Student: The target is a ferredoxin from Pseudomonadota: MARAGRALAAVGGEAIHRHIFLCGISDKQQCCSRPEGEEAWNFLKARLKQLGLTAPGREGGIVRRTKADCLQICHAGPIALIWPDRVWYHSCTPAVLERIIQQHLIDGVPVAEYRLLPADQSGA
The starting design is a 66-residue minibinder: NLSDAELLDMAKRLLRALGIAPSKFSEEDQLFYARGDYRRMKKRFGGDFEAALRHNKAAAKSDDDQ

Modelled complex:
């Protein structure tokens, strides 16, 4: 229990402001190829760390990231989810992730061009 | 005041330091990256590009995969 509590504090604990979940490293390769997913994930980890967004004690709150095996969106990957904003992104290459990081995670403005939205339910 | 050519060169060096092939970014995306980084680098590193490269290399070395 004490080891788990120290690990929680090290990742930010209750100070986590936003969490990005990235899917693209599934053995099934359903949303994108495995190399694409690995490239996106490695960029995301390194870039958030380089920018200090994951650092404990960051003013304005910490950004955390999680590699998800599957987010149930098996197309147009890599797929990202930003919580608690409830914003989803498609085509999350390193370049797209860079735009998400700078514009959304730092400046607070979702990147409309790459948002993944529910299909229109018109006519129901 | 950096030219686009200087920004592209900076982007390529920073991306390589992160372990990312620059060819994965279009020139427009490299400029977007470099402009964002240049703004933050002046504030954080005082314009010390070598410190920024060392920082990127350290960030690329993941010691945990969470």
Where do they meet?

Tutor: Mostly on the target's helices, along E39 to L51 and P94 to Q102. Binder L18, I20 and F25 cover the area around target F43, A46 and P94. From the binder's second helix, F32 and Y33 lie against target E98, while D29 and D37 pair with target R99 and R47. The third helix meets target Q50. All structures and outcomes here are computed, not measured.

Student: How does predicted affinity change with the binder mutation G36P?

Tutor: It falls, so the starting design remains the incumbent, our running best. G36, in the second helix, only grazes target Q102. With proline there is no reliable placement of the binder, so contacts cannot explain the loss.

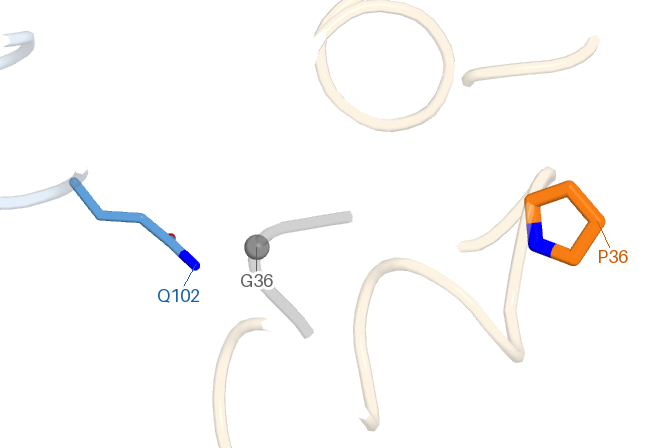
G36P is overlaid on the earlier pose near target Q102, with the old side chain gray, the new one orange and target residues blue. The close-ups each come from a single predicted structure, whose polar contacts are dashed; the description keeps to bonds found in a majority of the models.

Student: Should I prioritize R35K/G36P when choosing binders to make?

Tutor: Yes, predicted binding rises sharply, and this becomes the incumbent. Neither R35 nor K35 keeps a target contact, but P36 rests against target L51 and Q102. Binder L18 shifts from target A46 to F43, binder Y33 also reaches F43, and the F32 backbone bonds to target Q102. Binder R44 and H55 lose their hydrogen bonds to the target Q50 backbone. Proline's ring may supply useful nonpolar surface, but it hurts alone, so any benefit appears to depend on K35.

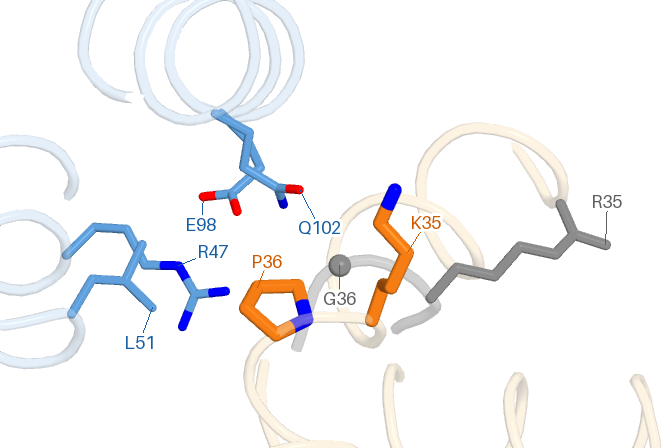
R35K/G36P is shown with target R47, L51, E98 and Q102.

Student: Tell me if adding A21D compromises binding.

Tutor: Yes, modelled binding suffers badly. A21 sits in a binder loop without a lasting target contact, and the variant has no dependable pose. A new charge might disturb the loop carrying I20 and F25, but the contacts give no answer.

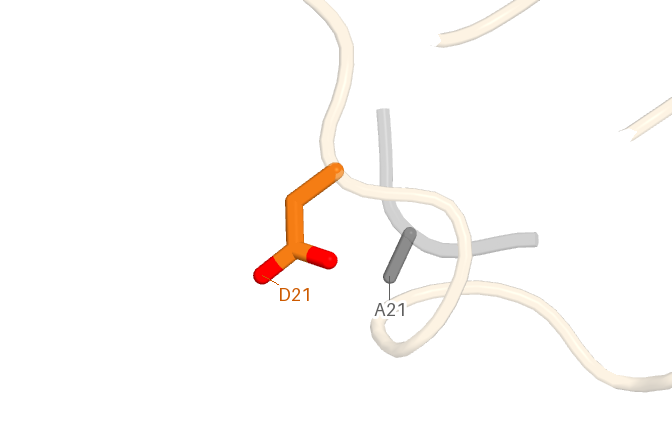
A21D is shown with no target residue close enough to draw.

Student: Is the binder worse than the incumbent after D29E/N56Y?

Tutor: Yes, it is predicted to bind far worse. Binder D29 touches target A95 and pairs with R99, while N56, in the third helix, lies against target Q50 and bonds to it through its own backbone. Both replacements are larger and may not fit, but the variant's placement is uncertain and neither can be singled out.

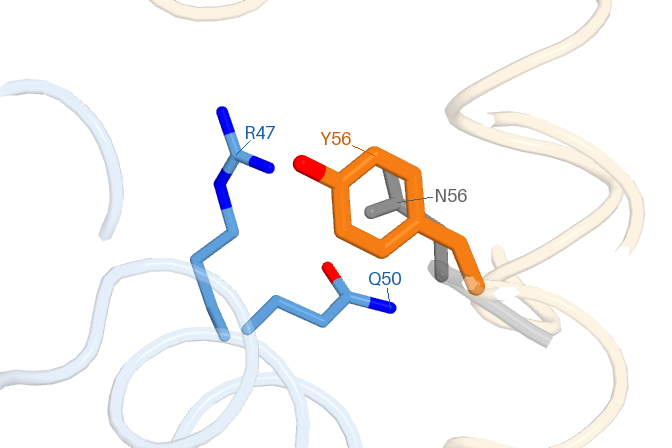
N56Y is overlaid on the earlier pose beside target R47 and Q50.

Student: What happens to predicted affinity with D65Y?

Tutor: It drops steeply. D65, in the binder's tail, only brushes target K45, and the variant cannot be placed reliably. The nearby target surface is rich in lysine and arginine, so losing a negative charge may cost more than that light contact suggests.

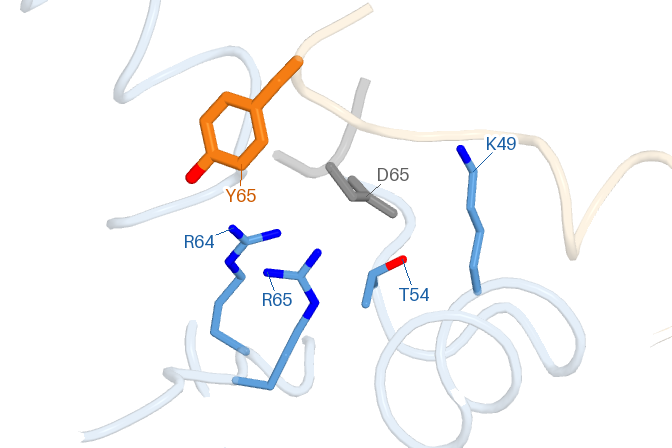
D65Y is overlaid on the earlier pose near target K49, T54, R64 and R65.

Student: Does Y33H/N56T deserve priority?

Tutor: No, expected binding falls a long way. Binder Y33 spans target F43, R47 and E98, with a backbone hydrogen bond to R47, whereas histidine keeps only E98. T56 still touches and bonds to target Q50. New contacts from binder L18 to target A46 and binder R40 to target L51 do not compensate. The smaller ring is the likelier cause, though this step doesn't isolate it.

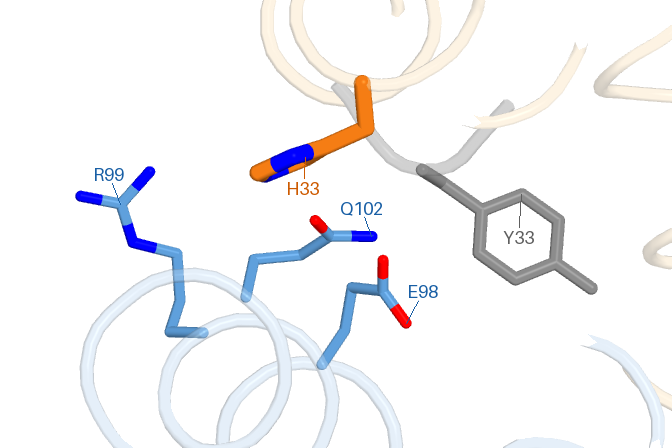
Y33H is shown with target E98, R99 and Q102, with the old binder overlaid on the new pose.

Student: Does D65E compromise binding?

Tutor: No, predicted binding is about the same, and the incumbent keeps D65. Glutamate skims target K45 just as aspartate does, which fits the idea that charge matters more here than length.

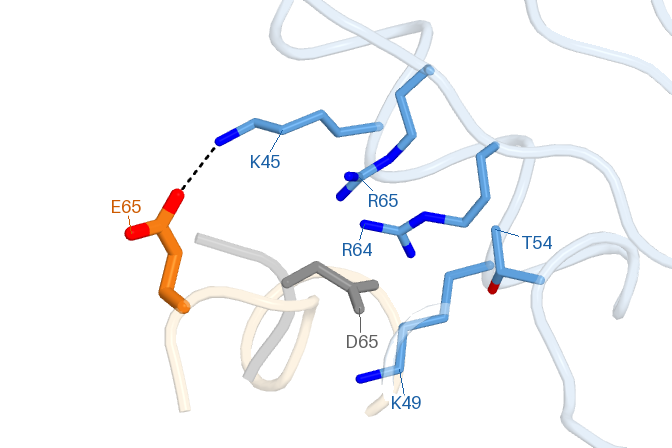
D65E is shown with target K45, K49, T54, R64 and R65.

Student: Is F25L/Y33L a worse binder than the incumbent?

Tutor: Yes, much worse in the prediction. Binder F25 covers target F43, P94 and A95, and binder Y33 shares F43. With leucines, no trustworthy pose emerges. Leucine is hydrophobic but lacks a broad, flat face, so aromatic shape probably matters at one or both positions.

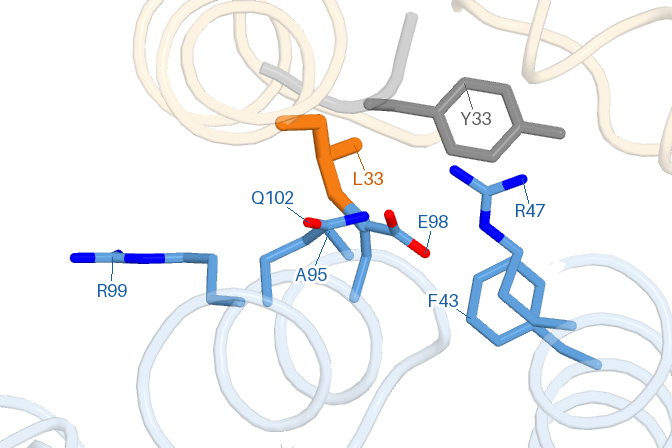
Y33L is shown with target F43, R47, A95, E98, R99 and Q102.

Student: Describe the change in predicted affinity from E28L/D65P.

Tutor: It falls sharply. In the incumbent, second-helix E28 forms a salt bridge with target R99, and D65 lies at the edge of target K45. The variant's contacts are unresolved. It removes acids facing basic target residues, a plausible cost that cannot be apportioned between the mutations.

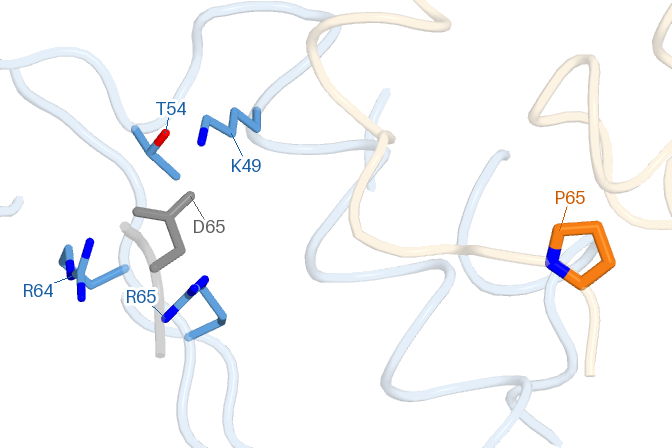
D65P is overlaid on the earlier pose near target K49, T54, R64 and R65.

Student: Should F32R/N56I be high on my list?

Tutor: No, computed binding is far weaker. Binder F32 lies across target E98, R99 and Q102, and N56 meets target Q50. The variant has no convincing placement. Arginine would trade a ring for positive charge beside target R99, though isoleucine may also contribute.

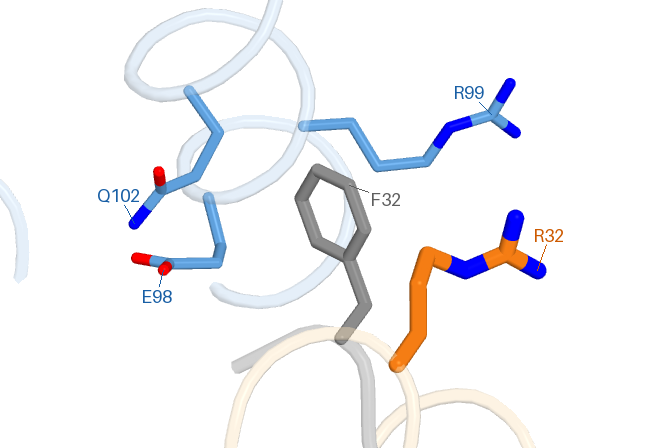
F32R is shown with target E98, R99 and Q102.

Student: Tell me whether D37V harms binding.

Tutor: Yes, severely, according to the prediction. Binder D37 forms a salt bridge with target R47, which valine cannot make. Losing that pairing is a reasonable explanation, although the new pose is too uncertain to confirm it.

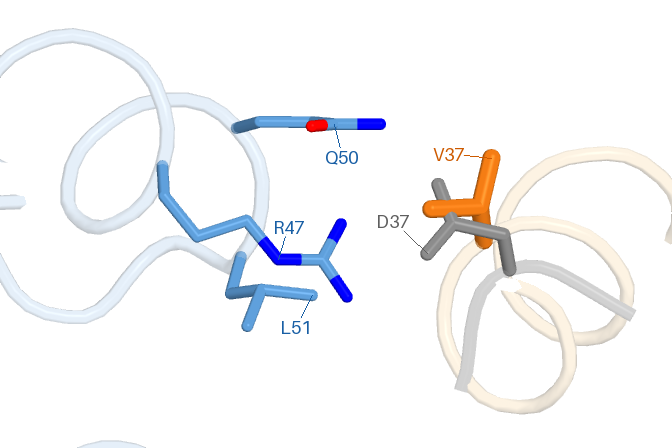
D37V is shown with target R47, Q50 and L51.

Student: Does Y33W bind worse than the incumbent?

Tutor: Yes, it is expected to bind far worse. Tyrosine fits among target F43, R47 and E98, while tryptophan leaves the binder without a clear placement. Being aromatic seems insufficient here, and tyrosine's size or hydroxyl may matter.

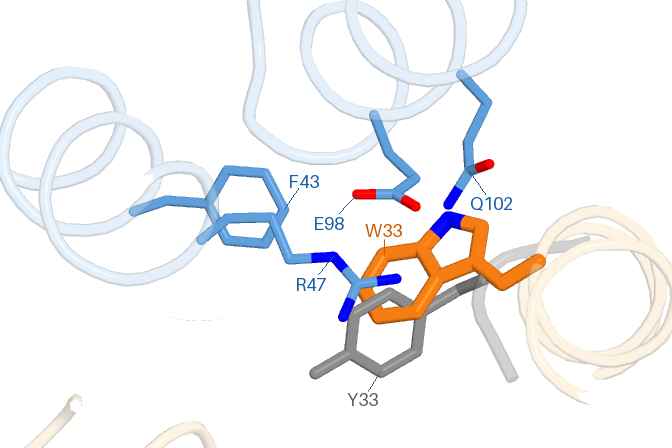
Y33W is shown with target F43, R47, E98 and Q102.

Student: How does predicted affinity respond to E28M?

Tutor: It falls heavily. Methionine is long and flexible but cannot replace the salt bridge to target R99, and its own contacts are uncertain. As with the earlier pair containing E28L, the loss suggests that this position needs its charge.

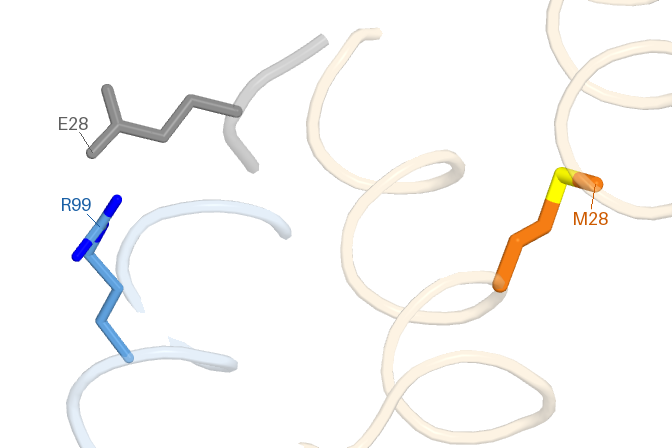
E28M is overlaid on the earlier pose beside target R99.

Student: Would you prioritize D37W?

Tutor: No, modelled binding drops greatly. Tryptophan leans on target Q50 but gives up the salt bridge to R47. Binder R40 gains target L51, while binder P36 loses it, D29 leaves target A95, and N56 loses its backbone bond to target Q50. Together with D37V, this suggests that nonpolar bulk cannot stand in for the acid.

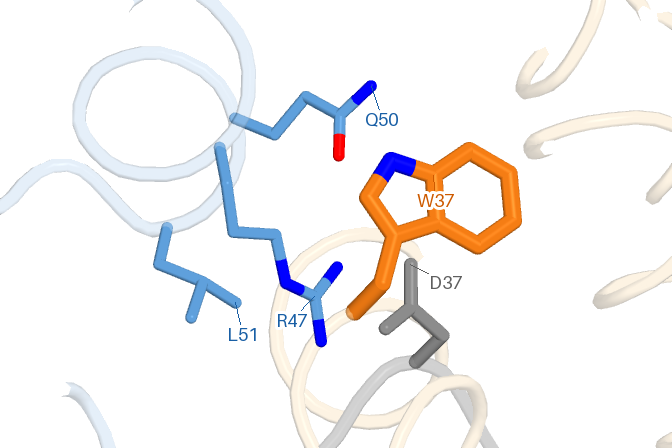
D37W is shown with target R47, Q50 and L51.

Student: Is binding compromised by R40K?

Tutor: Yes, predicted binding is much weaker. R40, in the binder's second helix, donates a hydrogen bond to the target Q50 backbone. Lysine keeps the charge yet yields no reliable pose, so arginine's reach and flat, hydrogen-bonding tip may be what count.

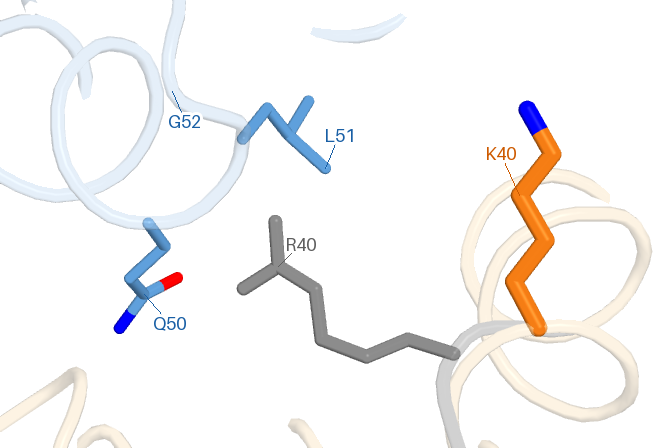
R40K is overlaid on the earlier pose near target Q50, L51 and G52.

Student: Is the binder worse than the incumbent after A52L?

Tutor: No, it is predicted to bind far better and becomes the incumbent. Neither alanine nor leucine at this third-helix position holds a target contact, so direct contacts don't explain the gain. Leucine might improve packing within the binder and steady its binding face.

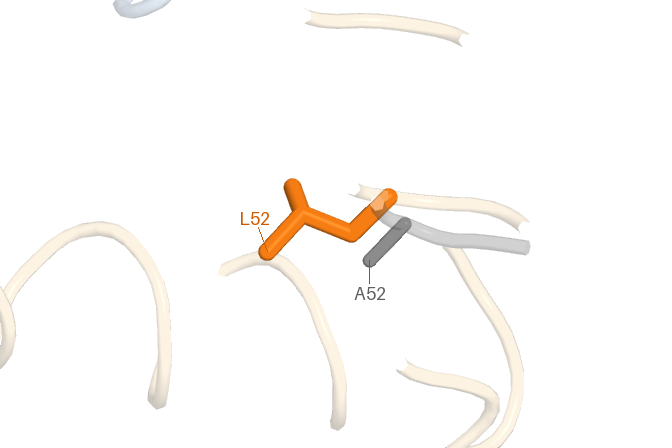
A52L is shown with no target residue close enough to draw.

Student: What does adding R40L/N56L do to predicted affinity?

Tutor: It lowers it greatly. In this incumbent, R40 bonds to the target Q50 backbone and rests on L51, whereas L40 hardly reaches Q50. L56 preserves both the packing and the backbone bond to target Q50. That points toward the lost arginine, consistent with R40K, without clearing N56L.

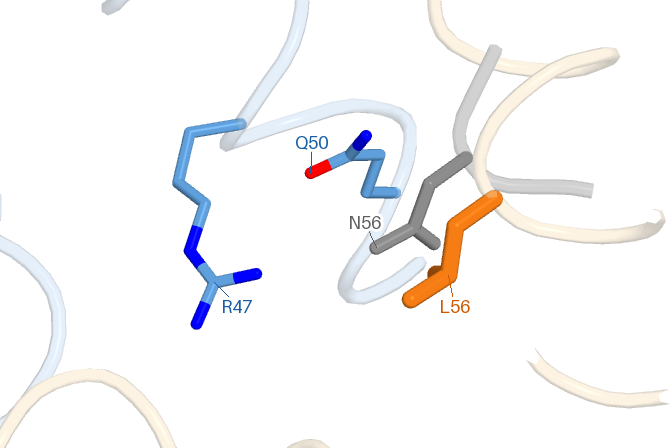
N56L is shown with target R47 and Q50.

Student: Should I prioritize H55D?

Tutor: No, expected binding falls sharply. H55, in the binder's third helix, makes only glancing contact with target Q50, and the variant's pose is unresolved. The contacts explain little, though aspartate's low helix propensity could unsettle the binder.

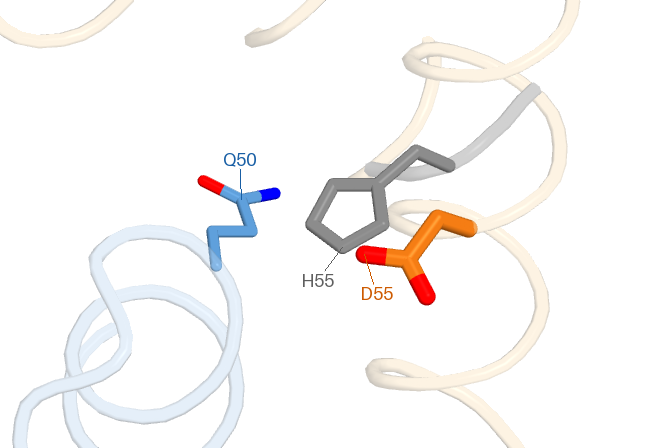
H55D is shown with target Q50.

Student: Which design is best overall?

Tutor: The one carrying R35K/G36P/A52L, which has a confidently modelled interface and is predicted to bind far better than the start: NLSDAELLDMAKRLLRALGIAPSKFSEEDQLFYAKPDYRRMKKRFGGDFEALLRHNKAAAKSDDDQ

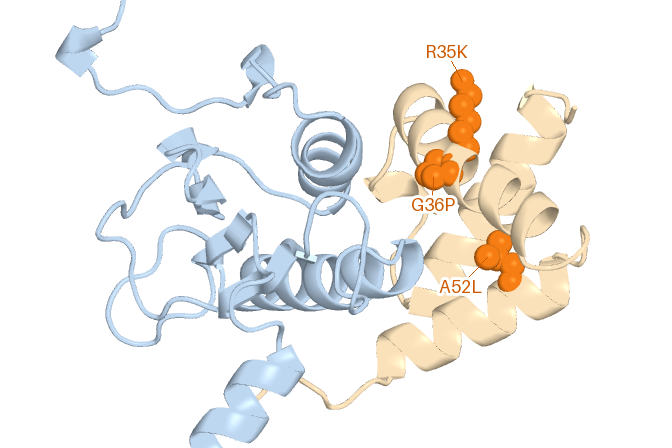
The whole final complex shows the target in pale blue and the binder in pale orange, with the R35K/G36P/A52L side chains as orange spheres.

Student: What does this target want from a binder?

Tutor: The predictions favor a nonpolar and aromatic center: binder L18, I20, F25 and Y33 around target F43, and F32 across target E98, R99 and Q102. Around it they favor complementary charges, with binder E28 and D29 at target R99, D37 at target R47, and K24 at target E39. In the best design's acidic tail, D64 pairs with target K49 and R65, and D65 with target K45 and R65.

They also favor binder R40 against the target Q50 backbone, P36 together with K35, and leucine at 52. They argue against removing the acids at binder 28, 37 or 65, resizing Y33, replacing R40 even with lysine, or putting aspartate at 21 or 55, where little target contact does not mean freedom to mutate.